Client: The target is a bacterial kinase: MEAVMFIGIQATGKSSFYRANFHDTHVRINLDMLKTRHREKKLFECCMEIKQSFVLDNTNLSKKLRQNFIAPILENGIKLKGYYFSSQIEDALKRNSERSVQVPERGILSAYKKLELPSYEEGFSELYYVKLNDEGFIVSEWEK

The starting minibinder is: SEQARQRLANTREALATIRALDRLRARLHRAAGGDRKQNLRINIAIEQKIINALAASMDYIMDTFGLSEDEADRYFSQQ

The two are predicted to dock like this:
Amino acid sequence: MEAVMFIGIQATGKSSFYRANFHDTHVRINLDMLKTRHREKKLFECCMEIKQSFVLDNTNLSKKLRQNFIAPILENGIKLKGYYFSSQIEDALKRNSERSVQVPERGILSAYKKLELPSYEEGFSELYYVKLNDEGFIVSEWEK
Amino acid sequence: SEQARQRLANTREALATIRALDRLRARLHRAAGGDRKQNLRINIAIEQKIINALAASMDYIMDTFGLSEDEADRYFSQQ
């Protein structure tokens, strides 16, 4: 089994990447879908207990918040992979400006303020940089 | 009000800086000639600079308007 963590601001393609690459093999742990932190925690603990592979499909912006999941994963001897989704602010602002209902630009900037780039020191055995372009996802391995 | 105009101007200045960093990224990618490892290093470095620019903008607003950390978080978060 493996644990996978997605990292990135909103509207960077995380859910689409999950559906394309993990849908058939990994349980999706997503707070918007589960609605409550309690359900998120219970599903996470259940996946580790039964050795079910899963994806933590949330923004996971700060190292402190990521550690709340990483620490138990590593303590249980579970291999952890990370996917950072390129948070290109101009693309996010453009997509926001084209919507019928727009989020204030300050909300997008607030997410960026909270963002801490991942590092191997957090305990990822593999770490990837993911960029979405018009033709699909480009995945590159993060350098040590 | 003057404070409202100043906050809007500061936000626009931060966005202009971010856009300039994105244009720099594009120039560096062209100079790298499609080298995937170099493009990755450029992307990570530029994204870190964007994060740092937003942190600097927060500090400036706190100093300019005499805001506490909580008040500044509300200014940027609007949630």

Consultant: Every structure and outcome here is computed, so the verdicts reflect predictions rather than measured affinities.

Client: The first trial is E47->Y, in the binder's second helix. How does it fare?

Consultant: It scores far below the starting design. E47 hydrogen-bonds to the target's Y84, S86 and Y129, and with tyrosine there is no reliable placement for the binder. A bulky ring probably cannot replace a carboxylate among those hydroxyls. The start remains the parent, the best design so far and the basis for the next swap.

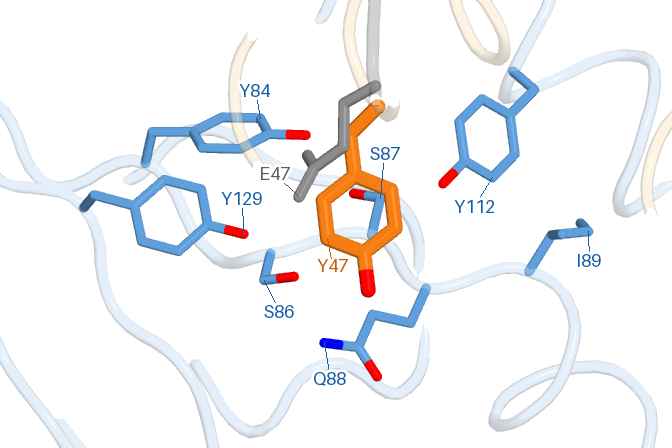
E47->Y laid onto the parent's pose, with the old side chain gray, the new one orange and target residues, including Y84, S86 and Y129, blue. Throughout, dashed lines are the polar contacts of just the one model drawn; a bond that most other predictions lack is treated as absent in the text.

Client: What about L40->M with R41->K, earlier in that helix?

Consultant: The pair is predicted to diminish binding and is dropped. In the parent, L40 rests against target Y129 and R41 forms a salt bridge with target E143. Both swaps look conservative, yet the variant's position is uncertain, and neither can be blamed alone.

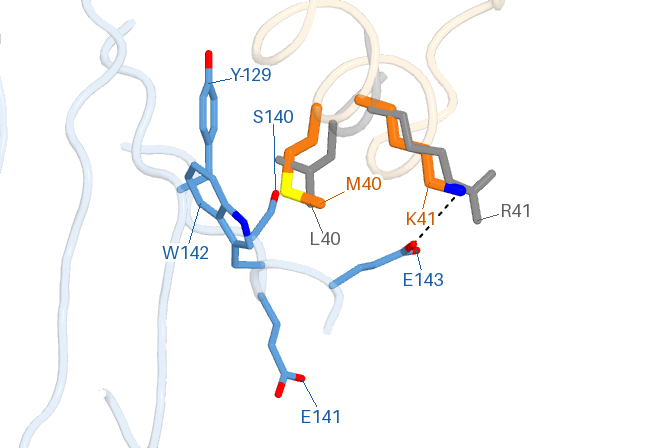
L40->M and R41->K beside target Y129, W142 and E143.

Client: And L15->F in the first helix, with D73->A and R74->G in the third?

Consultant: Computed binding goes up, making this the new parent. Binder position 73 trades a salt bridge with target K113 for packing against target R106. G74 grazes R106, where R74 had no lasting contact, and binder D70 gains a salt bridge to it. F15 touches target L109 less than leucine did. Smaller side chains may let R106 approach, but the credit belongs to the group.

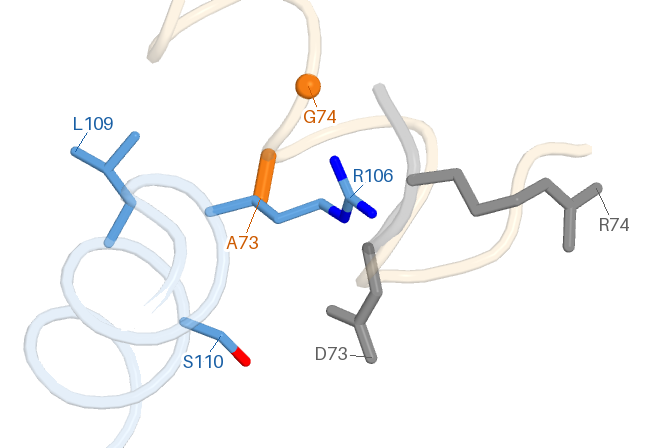
D73->A and R74->G near target R106, L109 and S110, with the old binder laid onto the new pose.

Client: What comes of R41->K, A55->T and A73->Q?

Consultant: That variant is far inferior by the score. K41 loses the bridge to target E143, T55 only brushes target K113 as alanine did, and Q73 leaves target R106 to hydrogen-bond with S110. The binder shifts, and its I51 comes off target Y112. That rearrangement may matter more than any one lost bond.

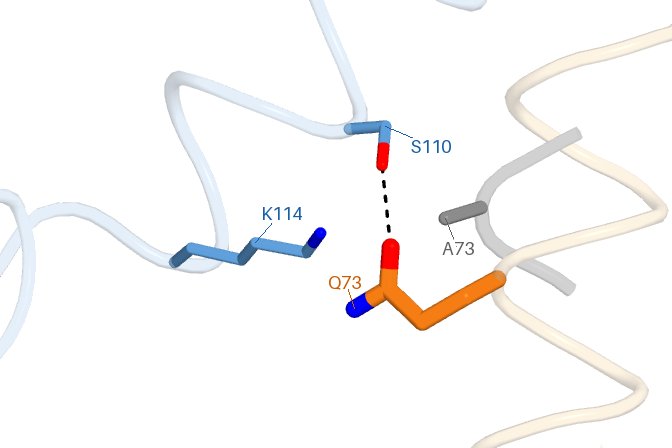
A73->Q near target S110 and K114, with the old binder laid onto the new pose.

Client: How about F15->P with A55->V?

Consultant: Computed binding goes down sharply. V55 gains packing against target K113, but P15 loses a light touch on target L109, and salt bridges to target E90, R106 and K114 disappear. Proline lacks the backbone NH that a helix uses, so a disturbed first helix is a plausible cause, though the swaps are not separated.

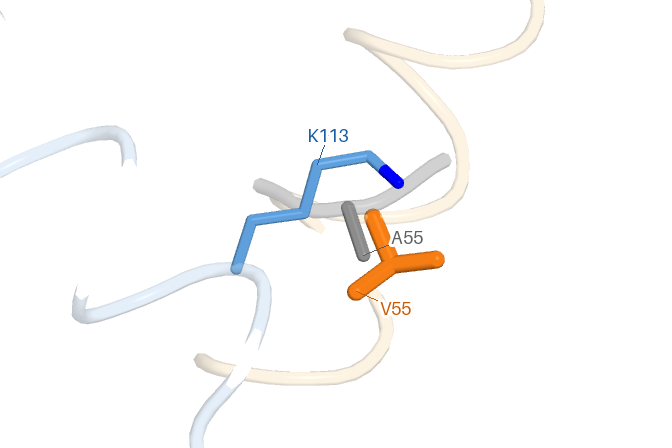
A55->V beside target K113.

Client: What does I51->M do alone, in the second helix?

Consultant: It scores below the parent. Methionine meets the same target residues as isoleucine, Y112, L115 and L117, but the binder moves and its E69 loses salt bridges to target K113 and K114. The stiffer, branched isoleucine may seat the helix better, and it stays.

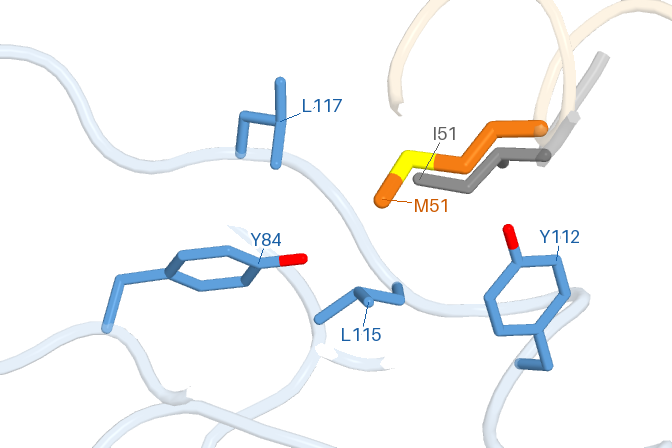
I51->M among target Y84, Y112, L115 and L117.

Client: Suppose R25->T, E69->D and S77->N come together?

Consultant: They are predicted to diminish binding greatly. In the parent, R25 lies against target Q88, S77 against target E105, and E69 reaches target S110, K113 and K114. The shorter aspartate might fall short of those partners, but without a dependable model of this complex that is conjecture.

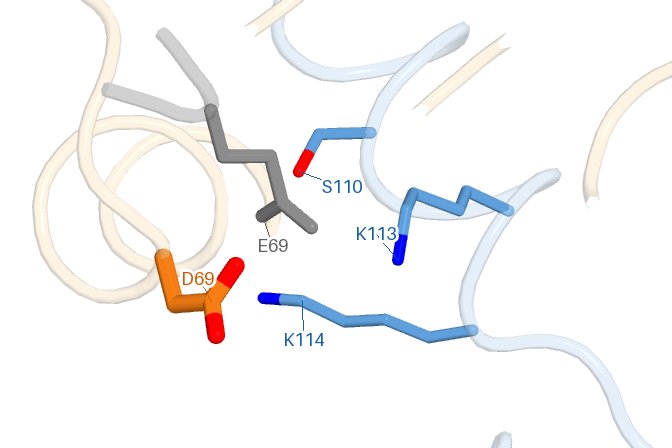
E69->D laid onto the parent's pose, near target S110, K113 and K114.

Client: And L54->F, in the second helix?

Consultant: This scores far above the parent and replaces it. Leucine packed only on target Y112, whereas phenylalanine spans L109, Y112 and K113 along a target helix. The broad ring probably covers that nonpolar surface more fully, including the lysine's hydrocarbon stem. Elsewhere, binder S77 gains a hydrogen bond to target E105, while binder E69 loses its bridge to K113.

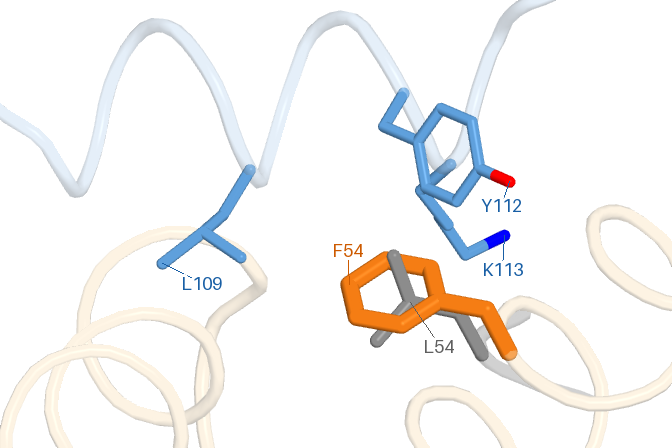
L54->F against target L109, Y112 and K113.

Client: What happens with R7->I and I50->Q?

Consultant: The pair is superior by the score and is carried forward. Position 7 makes no lasting target contact either way, and Q50 only skims target Y112, where isoleucine packed. Binder I18 gains packing on target I89, while binder E47 loses a hydrogen bond to the backbone of target S87. These contacts do not clearly explain the gain.

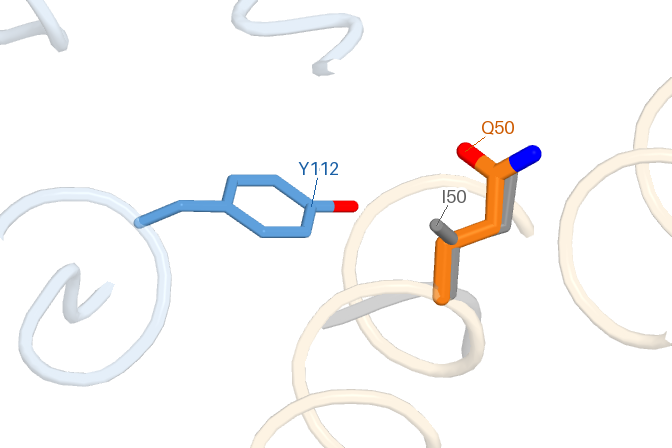
I50->Q beside target Y112.

Client: How do R25->E, F54->A and D70->N fare?

Consultant: Computed binding goes down steeply. E25 gains a hydrogen bond to target Q88, but N70 gives up the salt bridge to target R106, and A54 keeps only target Y112 of the ring's partners. Given the effect of L54->F alone, losing the ring is the likeliest cause.

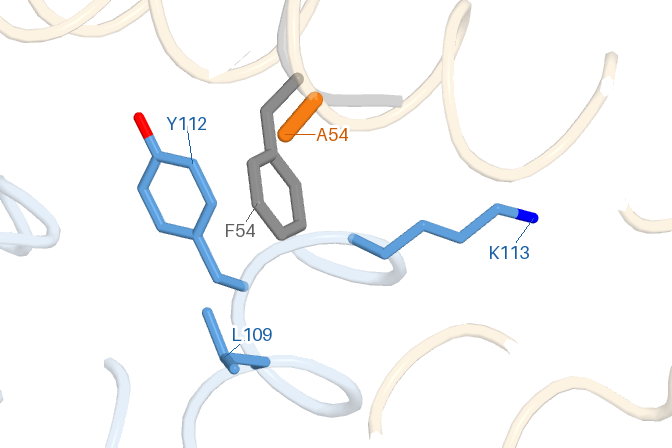
F54->A against target L109, Y112 and K113.

Client: What about A73->G alone?

Consultant: It scores level with the parent, which stays. Alanine packs against target R106, while glycine just grazes R106 and L109. The methyl group's contact apparently contributes little.

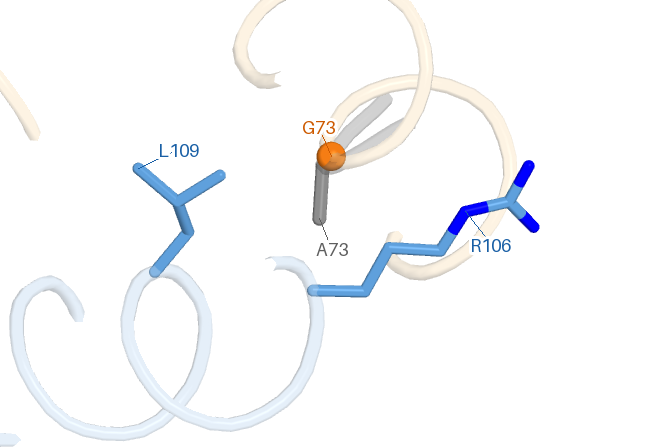
A73->G near target R106 and L109.

Client: And D70->F, also in the third helix?

Consultant: Predicted binding is essentially unchanged, so D70 is retained. Its salt bridge with target R106 gives way to packing and a backbone hydrogen bond with the same residue. Arginine can partner both acids and aromatic rings, so one interaction may offset the other.

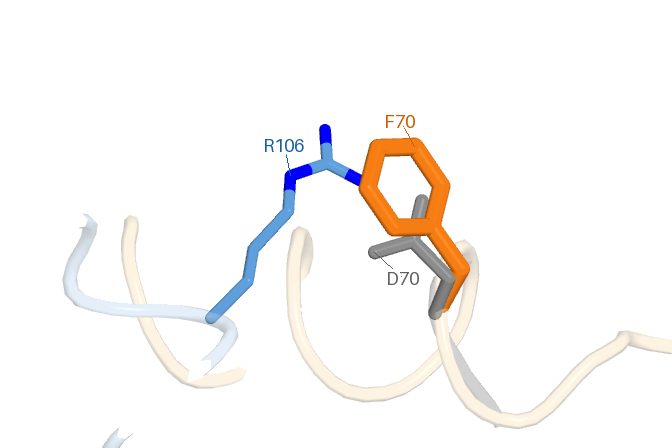
D70->F beside target R106.

Client: What do R25->N and N43->E give?

Consultant: A rough tie by the score, and neither is kept. N25 loses faint contacts with target Q88 and Y129. E43 still packs against Y129, adding a hydrogen bond to it and a salt bridge to target K131, while binder E47 moves its packing from Y129 to target Y84. New polar bonds may only repay the cost of shedding water.

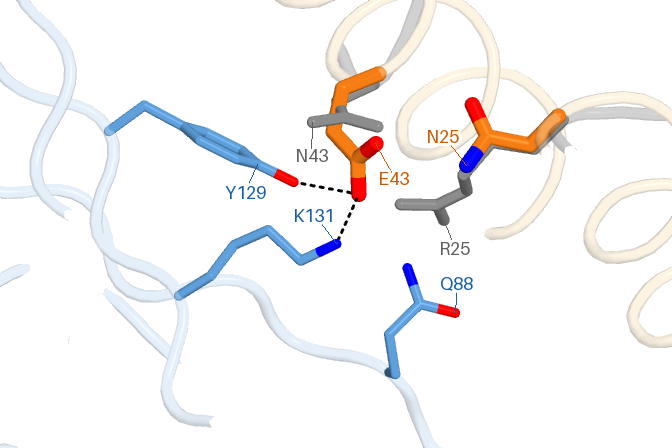
N43->E and R25->N near target Q88, Y129 and K131.

Client: How does R41->H do by itself?

Consultant: Computed binding holds steady, and the parent stands. Histidine loses the salt bridge to target E143 and finds no stable replacement. That bridge therefore seems dispensable, and its loss is a weak explanation for the earlier trials containing R41->K.

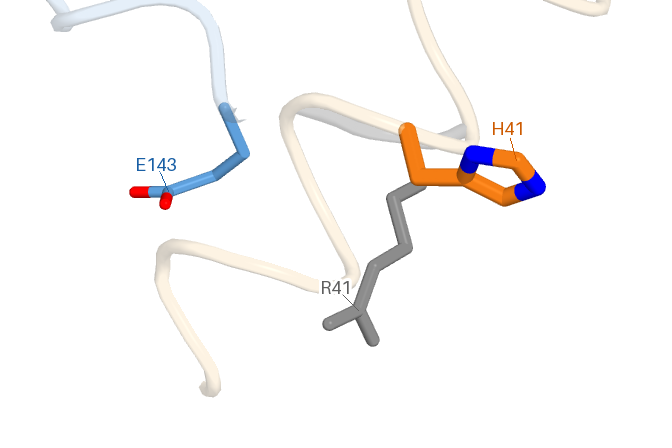
R41->H near target E143.

Client: What of I18->T, R41->Y and E47->K?

Consultant: The combination is far inferior by the score. The parent's I18 packs on target I89, R41 pairs with target E143, and E47 bonds to target Y84, S86 and Y129; the variant has no trustworthy bound arrangement. Lysine cannot accept hydrogen bonds as glutamate does, which fits the E47->Y result, though the other swaps may contribute.

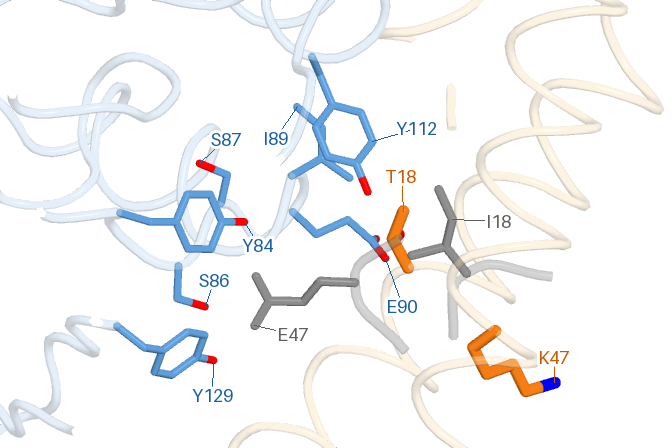
E47->K and I18->T laid onto the parent's pose, near target Y84, S86, I89 and Y129.

Client: And D59->Y with G74->Y?

Consultant: They score about even with the parent and are not adopted. Y59 replaces a salt bridge to target K113 with a hydrogen bond and packing, and Y74 lies against target R106, which glycine hardly reached. Binder E69 regains its bridge to K113, while binder S77 loses its bond to target E105. The exchanges may simply cancel.

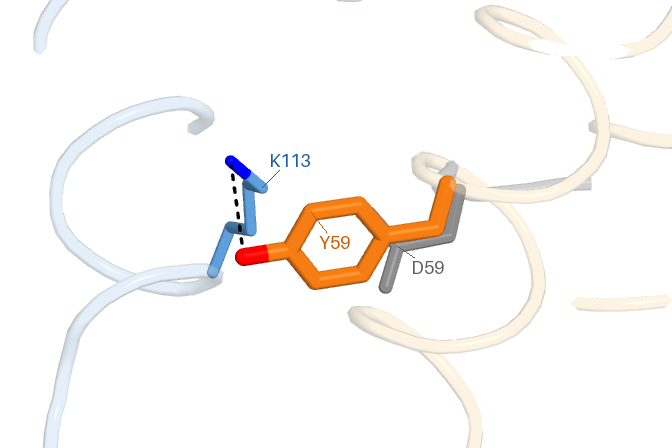
D59->Y beside target K113.

Client: What does I18->E do, in the first helix?

Consultant: It is predicted to diminish binding severely. Isoleucine packs against target I89, whereas glutamate only brushes the target's I89, E90 and Y112. The binder's third helix also loses polar links to target E105, R106 and S110. A negative charge probably suits neither the nonpolar I89 nor the acidic E90.

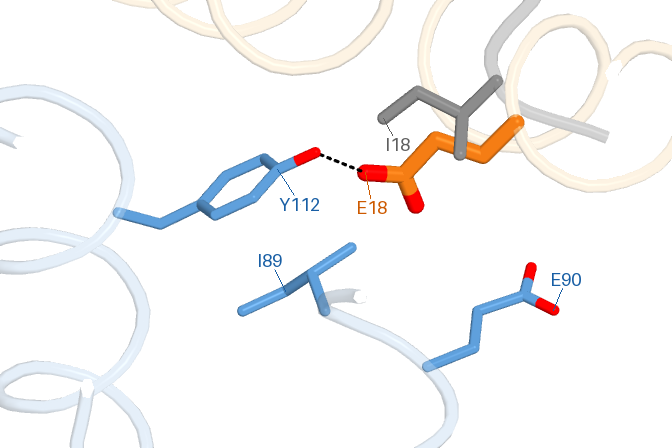
I18->E near target I89, E90 and Y112.

Client: How about F76->Y, in the third helix?

Consultant: The score hardly moves, and F76 stays. Either ring packs against target L109, so the added hydroxyl seems to be tolerated without helping.

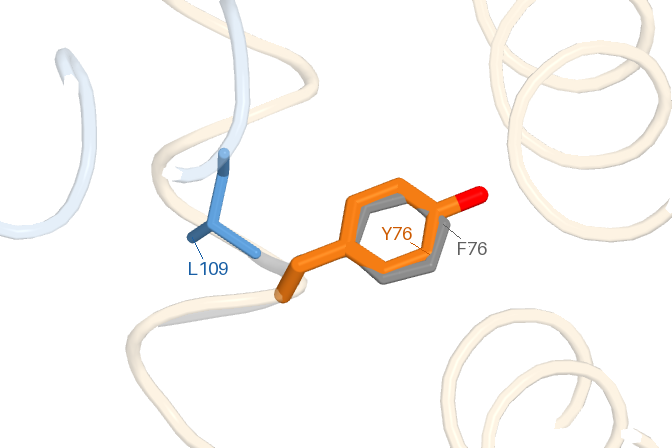
F76->Y beside target L109.

Client: And T11->V, N43->D and S57->T?

Consultant: Computed binding stays about the same, leaving the parent in place. Positions 11 and 57 have no persistent target contact before or after. D43 keeps asparagine's packing on target Y129 and adds a salt bridge to target K131. As with N43->E, that bridge comes with no evident benefit.

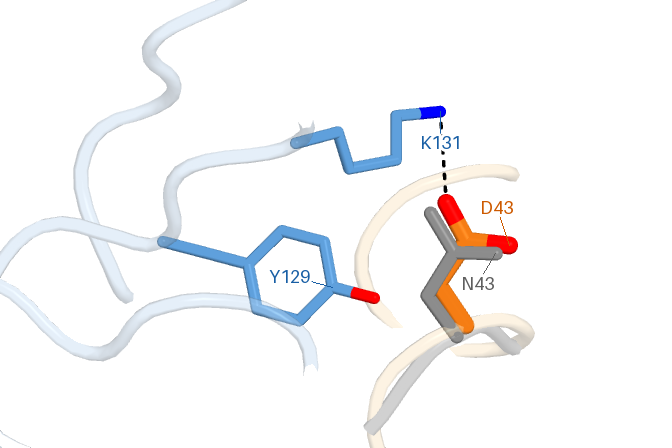
N43->D near target Y129 and K131.

Client: Which design is best overall?

Consultant: The one carrying R7->I, L15->F, I50->Q, L54->F, D73->A and R74->G. It scores far above the start, and its interface is predicted with confidence.

Its sequence is: SEQARQILANTREAFATIRALDRLRARLHRAAGGDRKQNLRINIAIEQKQINAFAASMDYIMDTFGLSEDEAAGYFSQQ

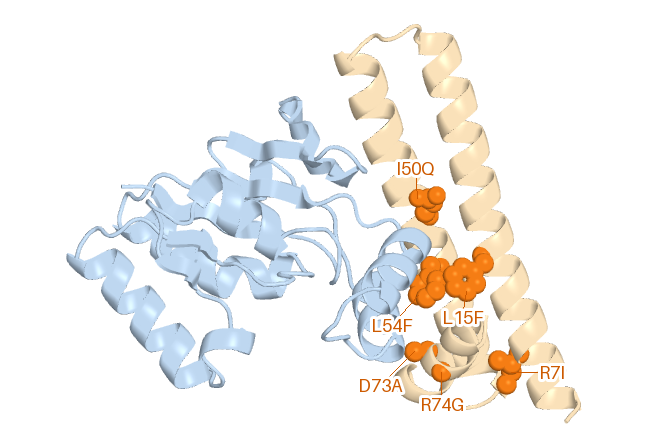
The whole final complex, with the target pale blue, the binder pale orange and side chains that differ from the start as orange spheres.

Client: So what does this target want from a binder?

Consultant: The predictions favor an interface built around the binder's second helix. That means glutamate at 47 for the hydroxyls of target Y84, S86 and Y129, branched isoleucine at 51 for target Y112, L115 and L117, and phenylalanine at 54 across target L109, Y112 and K113. From the first helix, they favor a nonpolar side chain at 18 against target I89.

There is more freedom around that core. Binder positions 41, 43, 59, 70, 73, 74 and 76 each accept at least one alternative, and extra salt bridges do not reliably boost predicted binding. Small residues at 73 and 74 belong to a favorable combination, although tyrosine also fits at 74.

The predictions argue against tyrosine at 47, methionine at 51 and an acid at 18. With less certainty, because these come mixed with other swaps, they also discourage lysine at 47, alanine at 54 and proline within the first helix.